# A nanobody against a Chloroflexota acyltransferase-domain protein

An arginine in a helix of the target touches several residues from two loops of the starting nanobody. The target is a phospholipid/glycerol acyltransferase domain-containing protein from unclassified Chloroflexota, possibly just one domain of it. Every structure and every verdict on binding here comes from computation, not measurement.

Target sequence: MANVLVQGSREQALVESKPHRWALSFWARGFRRLARQQVVMRHVRRFCQPMELAGLEHLSQLPTPAIIIANHTSHFDVVIALSILPERLYSRVAVAAAADRFYTGKIKDRIKGAWHSLRYNTYPITRGGGRAALTHSEWLLEHDWSLLLFPEGKRSRTGELLPFHPGPAILALRQGVPVLPVHIEGASNILQPGTRWARPAAVRVKAGPPLAFDGNDSVQEAMAKMEAAMRALAQPQPVEVVESREPSLAGRR

Starting nanobody: DVQLVESGGGLVQPGGSLRLSCAASGDTFLILAMGWYRQAPGKQRELVATIYISGRTKYADSVKGRFTISRDNAKNTVYLQMNSLRPEDTAVYYCNANSVGEGYTDTKYWGQGTLVTVSS

Folding the sequences together gives this model.
């Protein structure tokens, strides 16, 4: 009785507290397709100069639903990460956002949350632990939405990779979905702390091969694999740079 | 505090079928996945099939198309339907479940194993 009530109550509360279920509707998806060109791609074209891309074939071949993880050094990271997705992933991706900033009961925060959900298909997560923190993410994955997550849980002020939270690993292990790492370099130079205006900066984005997990992986092992994959992408590796700086852009669409 | 009890093993002729069951009991905070492993004499334990909370499944290449993993949430039971059995499928089959607690510390649970023998 209590377990059924708690689980059903929790699912009901998440459905009712997801003021952004409308963000998954056909109408909102149509708006986001238009917004991709007007917001996402326009920002990338203006501020990511040059933009170097590697490993986009891994995204093209990614089985869905999937979890895409990216390092986080800038507010611009969301726009950059969305810009490299093939249309099939972009049309069904949701972006995790901290609930304490956008999905509180305050009217101003609710308006900001609705705006972000409309523009970027963001959804709330809590930064605390427990089953409730993962429920909306799992609902999305079970309904064939992919997720874009920032496993560091906050922006890195130094540019160095911060320790990963266990949430992304738990989601992958529970849902049986692949995790694809993306490393973004240079985005913090677009709008540095202490400045008032964004400026163009060089950005390098590397997508790695998807990570798959089986029943033998622990949460700690999965976290270590995800961190190792991200650190490997962060390395300046001449072989990957030599291979595909320009031709993959031509075929991306 | 999770206990796993396997059943359904036995002797079967090549080309035959068996269905293994794994009943789970006890308290867990968060189940990650459940699955079946097997260990033939003198070999390392290998993954056979995994079923996730989502219902998604994953199989070893050697059993794809022949084995099907499924679950019954009402009975808290996981099944492995093994069809077109071959002598190389002979092994002790173990049910596995991974659970994570409030501190995100994993605990792996294993059953005692059930023997499957495929022989003429």
């Amino acid at each position: 009785m209590a377990n059924v009530l708690v689980q059903g109550s929790r699912e009901q509360a998440l459905v009712e507290s997801k003021p952004h279920r409308w963000a998954l509707s056909f109408w909102a998806r149509g708006f986001r397709r238009l917004a991709r060109q007007q917001v996402v791609m326009r920002h990338v074209r203006r501020f990511c100069q040059p933009m170097e891309l590697a490993g986009l074939e891994h995204l093209s071949q990614l089985p869905t639903p999937a979890i895409i993880i990216a390092n986080h050094t800038s507010h611009f990271d969301v726009v950059i990460a969305l810009s490299i997705l093939p249309e099939r992933l972009y049309s069904r991706v949701a972006v995790a956002a901290a609930a304490d900033r956008f999905y509180t009961g305050k009217i101003k925060d609710r308006i900001k949350g609705a705006w972000h959900s409309l523009r970027y298909n963001t959804y709330p997560i809590t930064r605390g632990g427990g089953r409730a923190a993962l429920t909306h993410s799992e609902w999305l994955l079970e309904h064939d939405w992919s997720l874009l997550l920032f496993p560091e849980g906050k922006r890195s002020r130094t540019g160095e990779l911060l320790p990963f939270h266990p949430g992304p690993a738990i989601l992958a292990l529970r849902q049986g979905v692949p995790v694809l790492p993306v490393h973004i370099e240079g985005a913090s130079n677009i709008l540095q702390p202490g400045t008032r205006w964004a400026r163009p900066a060089a950005v390098r984005v590397k997508a790695g091969p998807p990570l798959a997990f089986d029943g033998n992986d622990s949460v700690q092992e999965a976290m270590a694999k995800m961190e190792a994959a991200m650190r490997a992408l962060a390395q300046p590796q001449p072989v990957e740079v030599v291979e595909s700086r320009e031709p993959s852009l031509a075929g991306r669409r | 505090d999770v206990q796993l009890v396997e059943s359904g093993g036995g002797l079967v002729q090549p080309g035959g079928s068996l269905r293994l069951s794994c009943a789970a009991s006890g308290d867990t905070f968060l189940i990650l996945a459940m699955g079946w492993y097997r260990q033939a004499p003198g070999k390392q334990r290998e993954l056979v099939a995994t079923i996730y909370i989502s219902g998604r499944t994953k199989y070893a290449d050697s059993v794809k198309g022949r084995f099907t993993i499924s679950r019954d949430n009402a009975k808290n039971t996981v099944y492995l339907q093994m069809n077109s059995l071959r002598p190389e499928d002979t092994a002790v089959y173990y049910c596995n479940a991974n659970s994570v607690g409030e501190g995100y510390t994993d605990t792996k649970y294993w059953g005692q194993g059930t023997l499957v023998t495929v022989s003429s």

Numbering is sequential along each chain, not by an antibody scheme. Residues above 120, such as that arginine, Arg174, are the target's; lower ones are the binder's unless marked otherwise. Each mutant is made from the running best and compared with it.

## CDR1 and CDR2 around Arg174

Q: Leu30 in CDR1 rests on Arg174, while Ser54 in CDR2 lies against Gln175 and hydrogen-bonds to its backbone. What follows from p.Leu30Trp + p.Ser54His?

A: The pair is predicted to weaken binding greatly, and no reliable bound arrangement emerges. Both side chains grow, so crowding is plausible, but neither can be singled out.

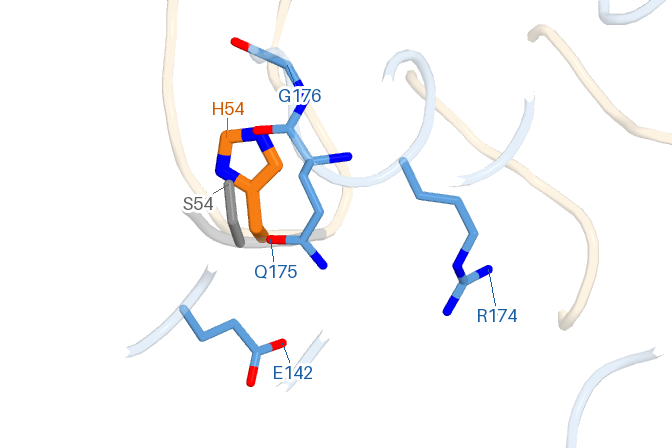
The p.Ser54His change near target Glu142, Arg174, Gln175 and Gly176, with the old side chain gray, the new one orange and the target blue. The close-ups each come from a single predicted structure, whose polar contacts are dashed; the text counts only contacts that most of the models share.

Q: Tyr52 in CDR2 lies across Leu173 through Gly176 and hydrogen-bonds to the Phe213 backbone. What does p.Tyr52Phe do?

A: It is predicted to strengthen binding and becomes the running best. The ring gives up that bond but adds contact with Asp214 and Gly215, and Thr50 gains a bond to the Asp214 backbone. Without its hydroxyl, the ring may settle more closely between the two target segments.

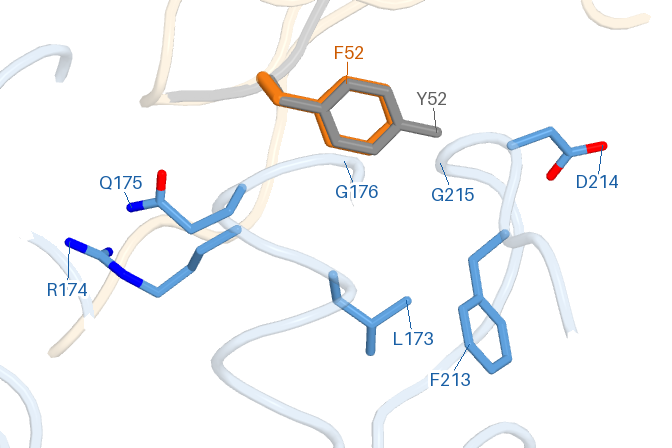
The p.Tyr52Phe change beside target Leu173 through Gly176 and Phe213 through Gly215.

Q: Phe52 now spans both segments, and Leu30 still touches Arg174. How does p.Leu30Arg + p.Phe52Asn fare?

A: Binding is predicted to weaken sharply, with no dependable placement of the nanobody. Losing the ring's broad surface could be responsible, as could putting a positive charge beside Arg174.

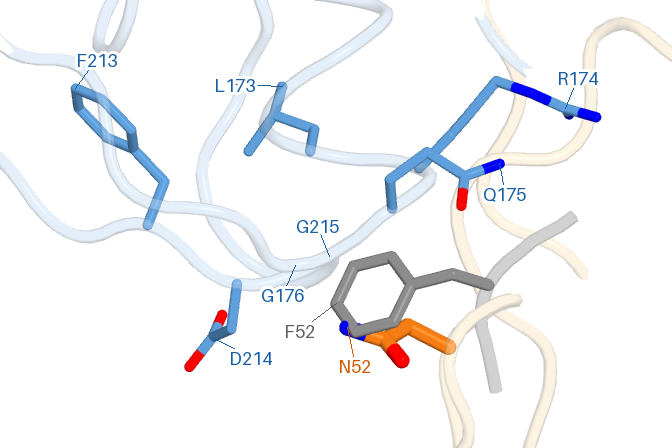
The p.Phe52Asn change beside target Leu173 through Gly176 and Phe213 through Gly215.

Q: Leu30 contacts Arg174, and Thr50 in CDR2 both touches Asp214 and bonds to its backbone. What about p.Leu30Phe + p.Thr50Val?

A: This mutant is predicted to bind much more weakly. Phe30 meets Arg131 instead, Val50 only grazes Asp214 and Gly215, and framework Leu47 leaves Asp214. Valine has threonine's shape without its hydroxyl, so the lost bond may matter, though the two changes are not separated.

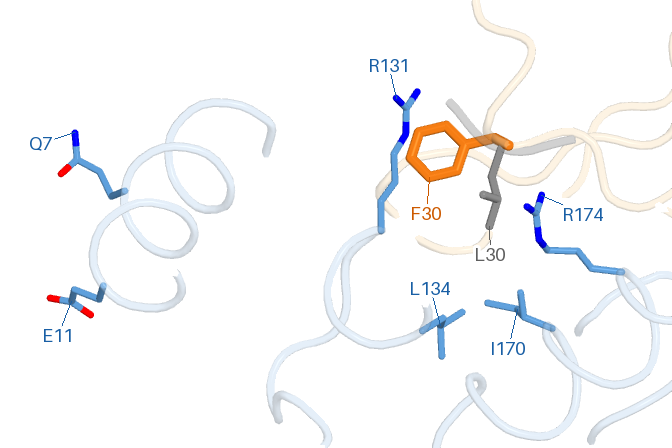
The p.Leu30Phe change near target Arg131, Leu134, Ile170 and Arg174.

## The Asn216 loop and the edge of CDR1

Q: Lys108 in CDR3 hydrogen-bonds to Asn216, including its backbone. What is the effect of p.Lys108Phe?

A: The change is predicted to strengthen binding and is carried forward. Phe108 rests on Ser218. Framework Tyr37 and CDR2's Thr50 now bond to the Gly215 backbone, and Leu47 reaches Asn216, while the Thr50–Asp214 and Asn98–Gly215 bonds disappear. The target loop seems to reseat against the framework, perhaps repaying the lost bonds.

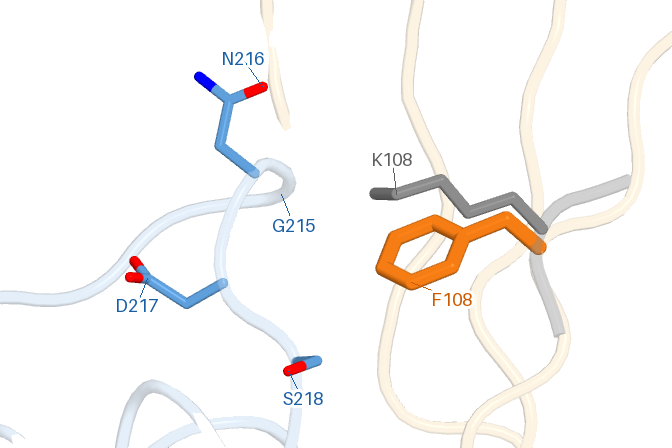
The p.Lys108Phe change beside target Gly215 through Ser218.

Q: Asp27 in CDR1 has no lasting contact with the target. Does p.Asp27Ile matter?

A: It is predicted to weaken binding. Ile27 touches the target's Val4, while Phe29 loses its hold on Arg131. The new hydrophobic contact may draw CDR1 out of position.

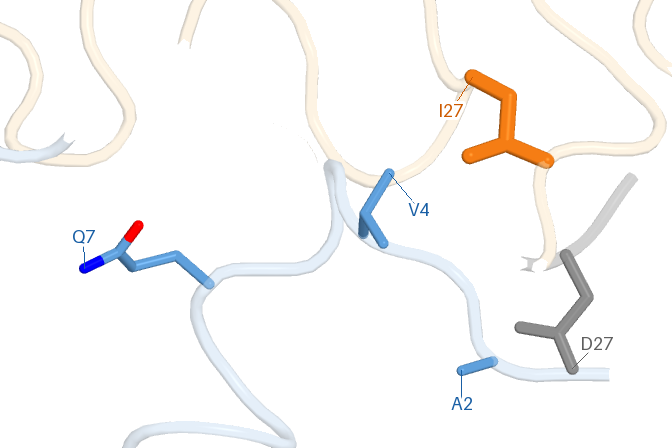
The p.Asp27Ile change near target Ala2, Val4 and Gln7.

## CDR2 and CDR3 along the target backbone

Q: Ile53 in CDR2 leans on Arg174, with a hydrogen bond between their backbones. Asp106 in CDR3 touches Ser218 and Val219, bonding to the latter's backbone. What comes of p.Ile53Ala + p.Asp106Ser?

A: Together they are predicted to strengthen binding, and both join the running best. Ala53 keeps both Arg174 interactions. Ser106 keeps the Val219 bond and adds one from its backbone to Gln220, which Thr105 now touches. The nanobody shifts: Tyr37 settles on Asn216, Leu30 and Phe52 leave Arg174, and Phe29 loses a bond to Arg131. Smaller side chains may allow a closer fit, but the credit cannot be divided.

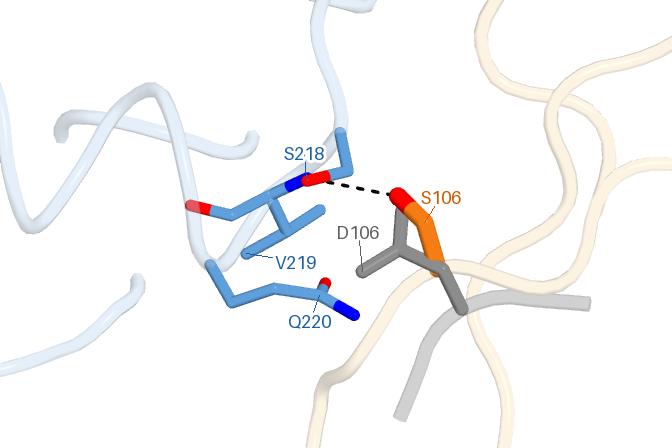
The p.Asp106Ser change beside target Ser218, Val219 and Gln220.

Q: Ser54 sits against Gln175 and bonds to the backbones of both Arg174 and Gln175. How does p.Ser54Asp compare?

A: A large weakening of binding is predicted, and the complex has no trustworthy arrangement. Aspartate cannot donate a hydrogen bond as serine's hydroxyl does, and nearby Glu142 may repel it. The earlier histidine mutant also fits a need for something small and neutral here.

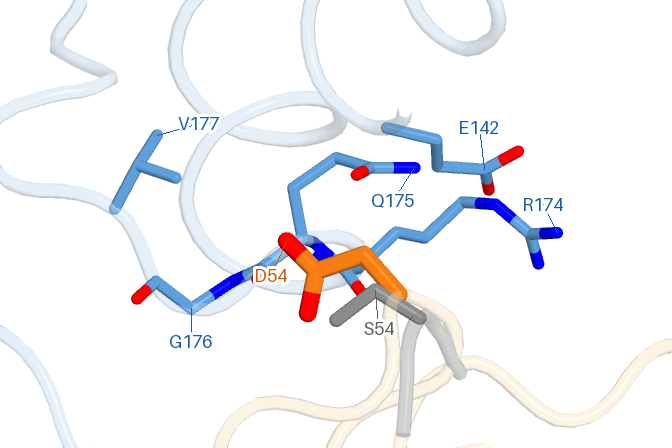
The p.Ser54Asp change, laid onto the earlier design's pose, near target Glu142 and Arg174 through Val177.

## Around Leu173 and Arg174

Q: Ala33 in CDR1 just brushes Leu173, and Phe52 covers Leu173, Gln175, Gly176 and Asp214. What happens with p.Ala33Val + p.Phe52Pro?

A: The pair is predicted to weaken binding severely. Val33 meets Leu173 and Gly215, but Pro52 reaches only Arg174 through Gly176. Tyr37 loses its bonds to the Gly215 and Asn216 backbones, and Leu47 leaves Asn216. Proline probably cannot bridge the two segments, though valine's bulk may also contribute.

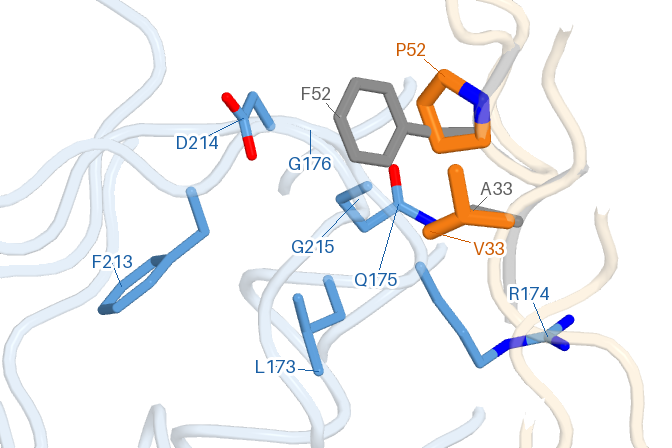
The p.Ala33Val + p.Phe52Pro changes beside target Leu173 through Gly176 and Phe213 through Gly215.

Q: Phe29 in CDR1 now only skims Arg131 and Arg174. What does p.Phe29Gly do?

A: Predicted binding stays about the same, so the running best stands. Gly29 makes no persistent contact, Leu30 returns to Arg174, and Tyr37 loses its bond to the Asn216 backbone. The ring apparently contributes little in this arrangement.

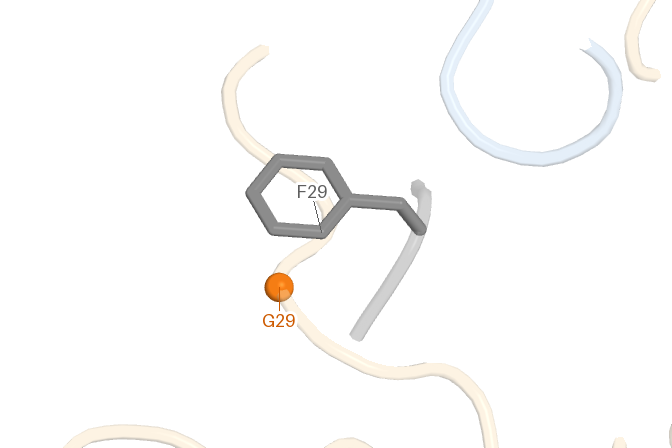
The p.Phe29Gly change, with the old binder laid onto the new pose and no target residue close enough to draw.

Q: Leu32 in CDR1 nestles against Leu173 and Arg174. What is the result of p.Leu32Thr?

A: Binding is predicted to change little, and leucine stays. Thr32 keeps both contacts as the nanobody shifts. Leu30 regains Arg174 and Thr50 regains Asp214, while Tyr37's two backbone bonds and the Leu47–Asn216 contact go. A smaller neutral side chain seems adequate.

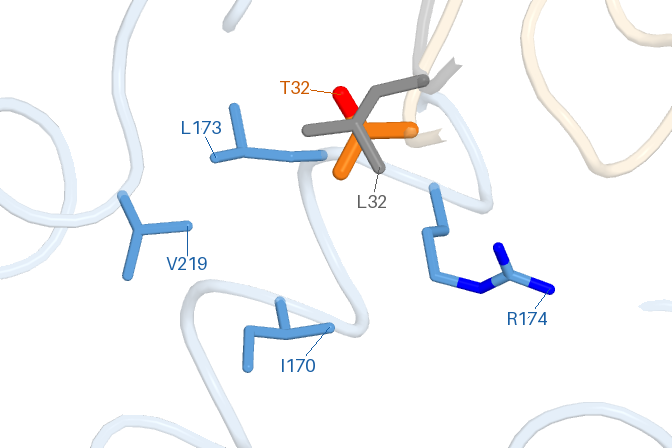
The p.Leu32Thr change near target Ile170, Leu173, Arg174 and Val219.

Q: With Leu32 again on Leu173 and Arg174, what about p.Leu32Lys?

A: Lysine is predicted to weaken binding greatly, although it keeps both contacts and adds Val219, and Arg56 forms a salt bridge with Asp144. Tyr37 and Leu47 suffer the same losses as with threonine, so those alone do not explain it. A likelier cause is positive charge lodged among hydrophobic residues beside Arg174.

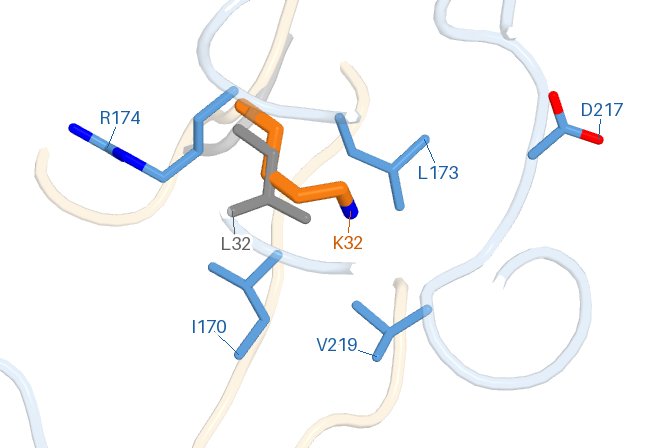
The p.Leu32Lys change near target Ile170, Leu173, Arg174, Asp217 and Val219.

## The flanks of the site

Q: Thr50 touches Gly215 and bonds to its backbone. Arg56 in CDR2 lies on Val177 and bonds to Gln175 and the Leu141 backbone. How does p.Thr50Ser + p.Arg56Thr fare?

A: Much weaker binding is predicted. Ser50 hardly reaches Gly215, Thr56 keeps only a bond to the Gln175 backbone, and Leu47 leaves Asn216. New Tyr104–Gly130 and Phe108–Asn216 contacts do not compensate. Arginine's lost reach is a plausible cause, but so is the looser fit at position 50.

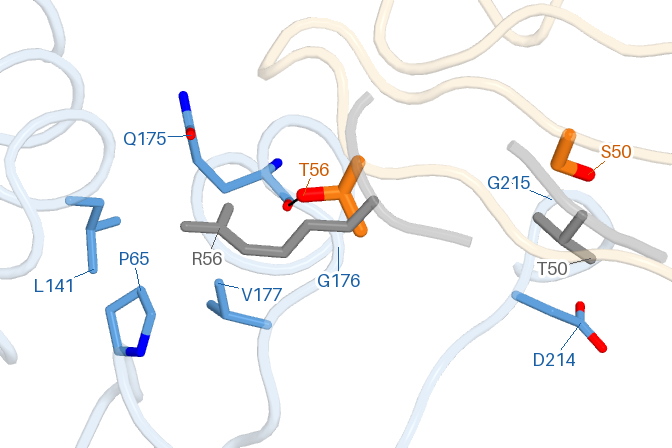
The p.Thr50Ser + p.Arg56Thr changes near target Leu141, Gln175, Val177, Asp214 and Gly215.

Q: Tyr104 in CDR3 rests on Pro166 and Ile170. What follows from p.Tyr104Phe?

A: The prediction is for essentially unchanged binding, and tyrosine stays. Phe104 makes the same contacts, suggesting that this hydrophobic patch has little use for the hydroxyl.

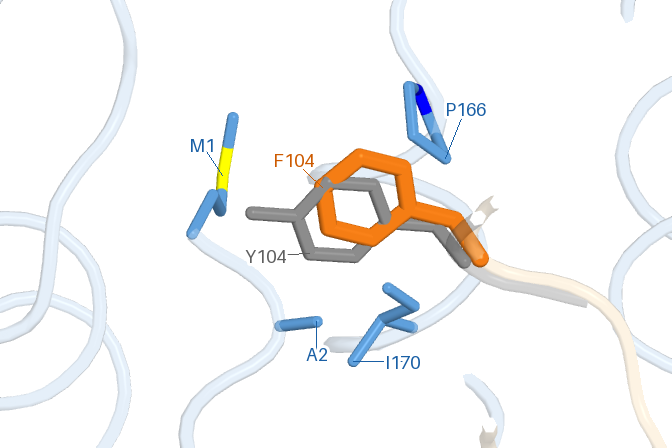
The p.Tyr104Phe change beside target Pro166 and Ile170.

Q: Phe29 still lies lightly against Arg131 and Arg174. What does p.Phe29Ala do?

A: It is predicted neither to strengthen nor to weaken binding appreciably, and is not kept. Ala29 grazes Arg174 and the target's Val6. Thr50 trades its Gly215 bond for one to Asp214, which Lys58 also touches, and Tyr37 loosens from Asn216. As with glycine, the ring appears dispensable.

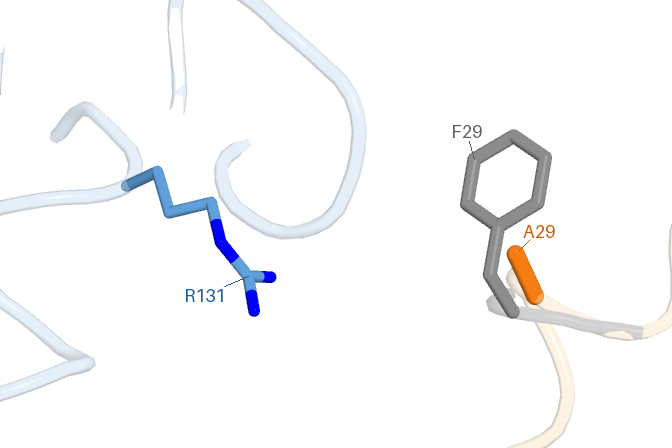
The p.Phe29Ala change near target Arg131.

## The interface as a whole

The best design carries p.Tyr52Phe + p.Ile53Ala + p.Asp106Ser + p.Lys108Phe. It is predicted to bind far more strongly than the start, with a confidently modelled interface.

Final nanobody: DVQLVESGGGLVQPGGSLRLSCAASGDTFLILAMGWYRQAPGKQRELVATIFASGRTKYADSVKGRFTISRDNAKNTVYLQMNSLRPEDTAVYYCNANSVGEGYTSTFYWGQGTLVTVSS

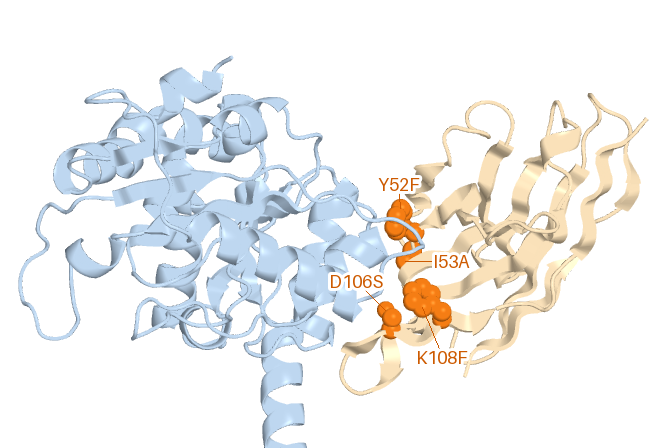
The final complex, with the target pale blue, the binder pale orange and the side chains that differ from the start as orange spheres.

The predictions favor a binder that grips two target stretches, Leu173 through Val177 and Phe213 through Gln220, largely by hydrogen bonds to their backbones. Phe52 bridges them. On the first, the preferred set is an uncharged residue at 32, a small neutral serine at 54 and probably the long Arg56. On the second, Tyr37, Leu47 and Thr50 hold the loop, and phenylalanine suits 108 better than lysine. The small Ala53 and Ser106 are favored as a pair. Either aromatic ring serves at 104, and position 29 needs little side chain.

The predictions argue against lysine at 32, aspartate at 54 and isoleucine at 27. Bulkier residues at 30, loss of the ring at 52 and replacement of Thr50 or Arg56 also call for caution, though each appears only alongside another change.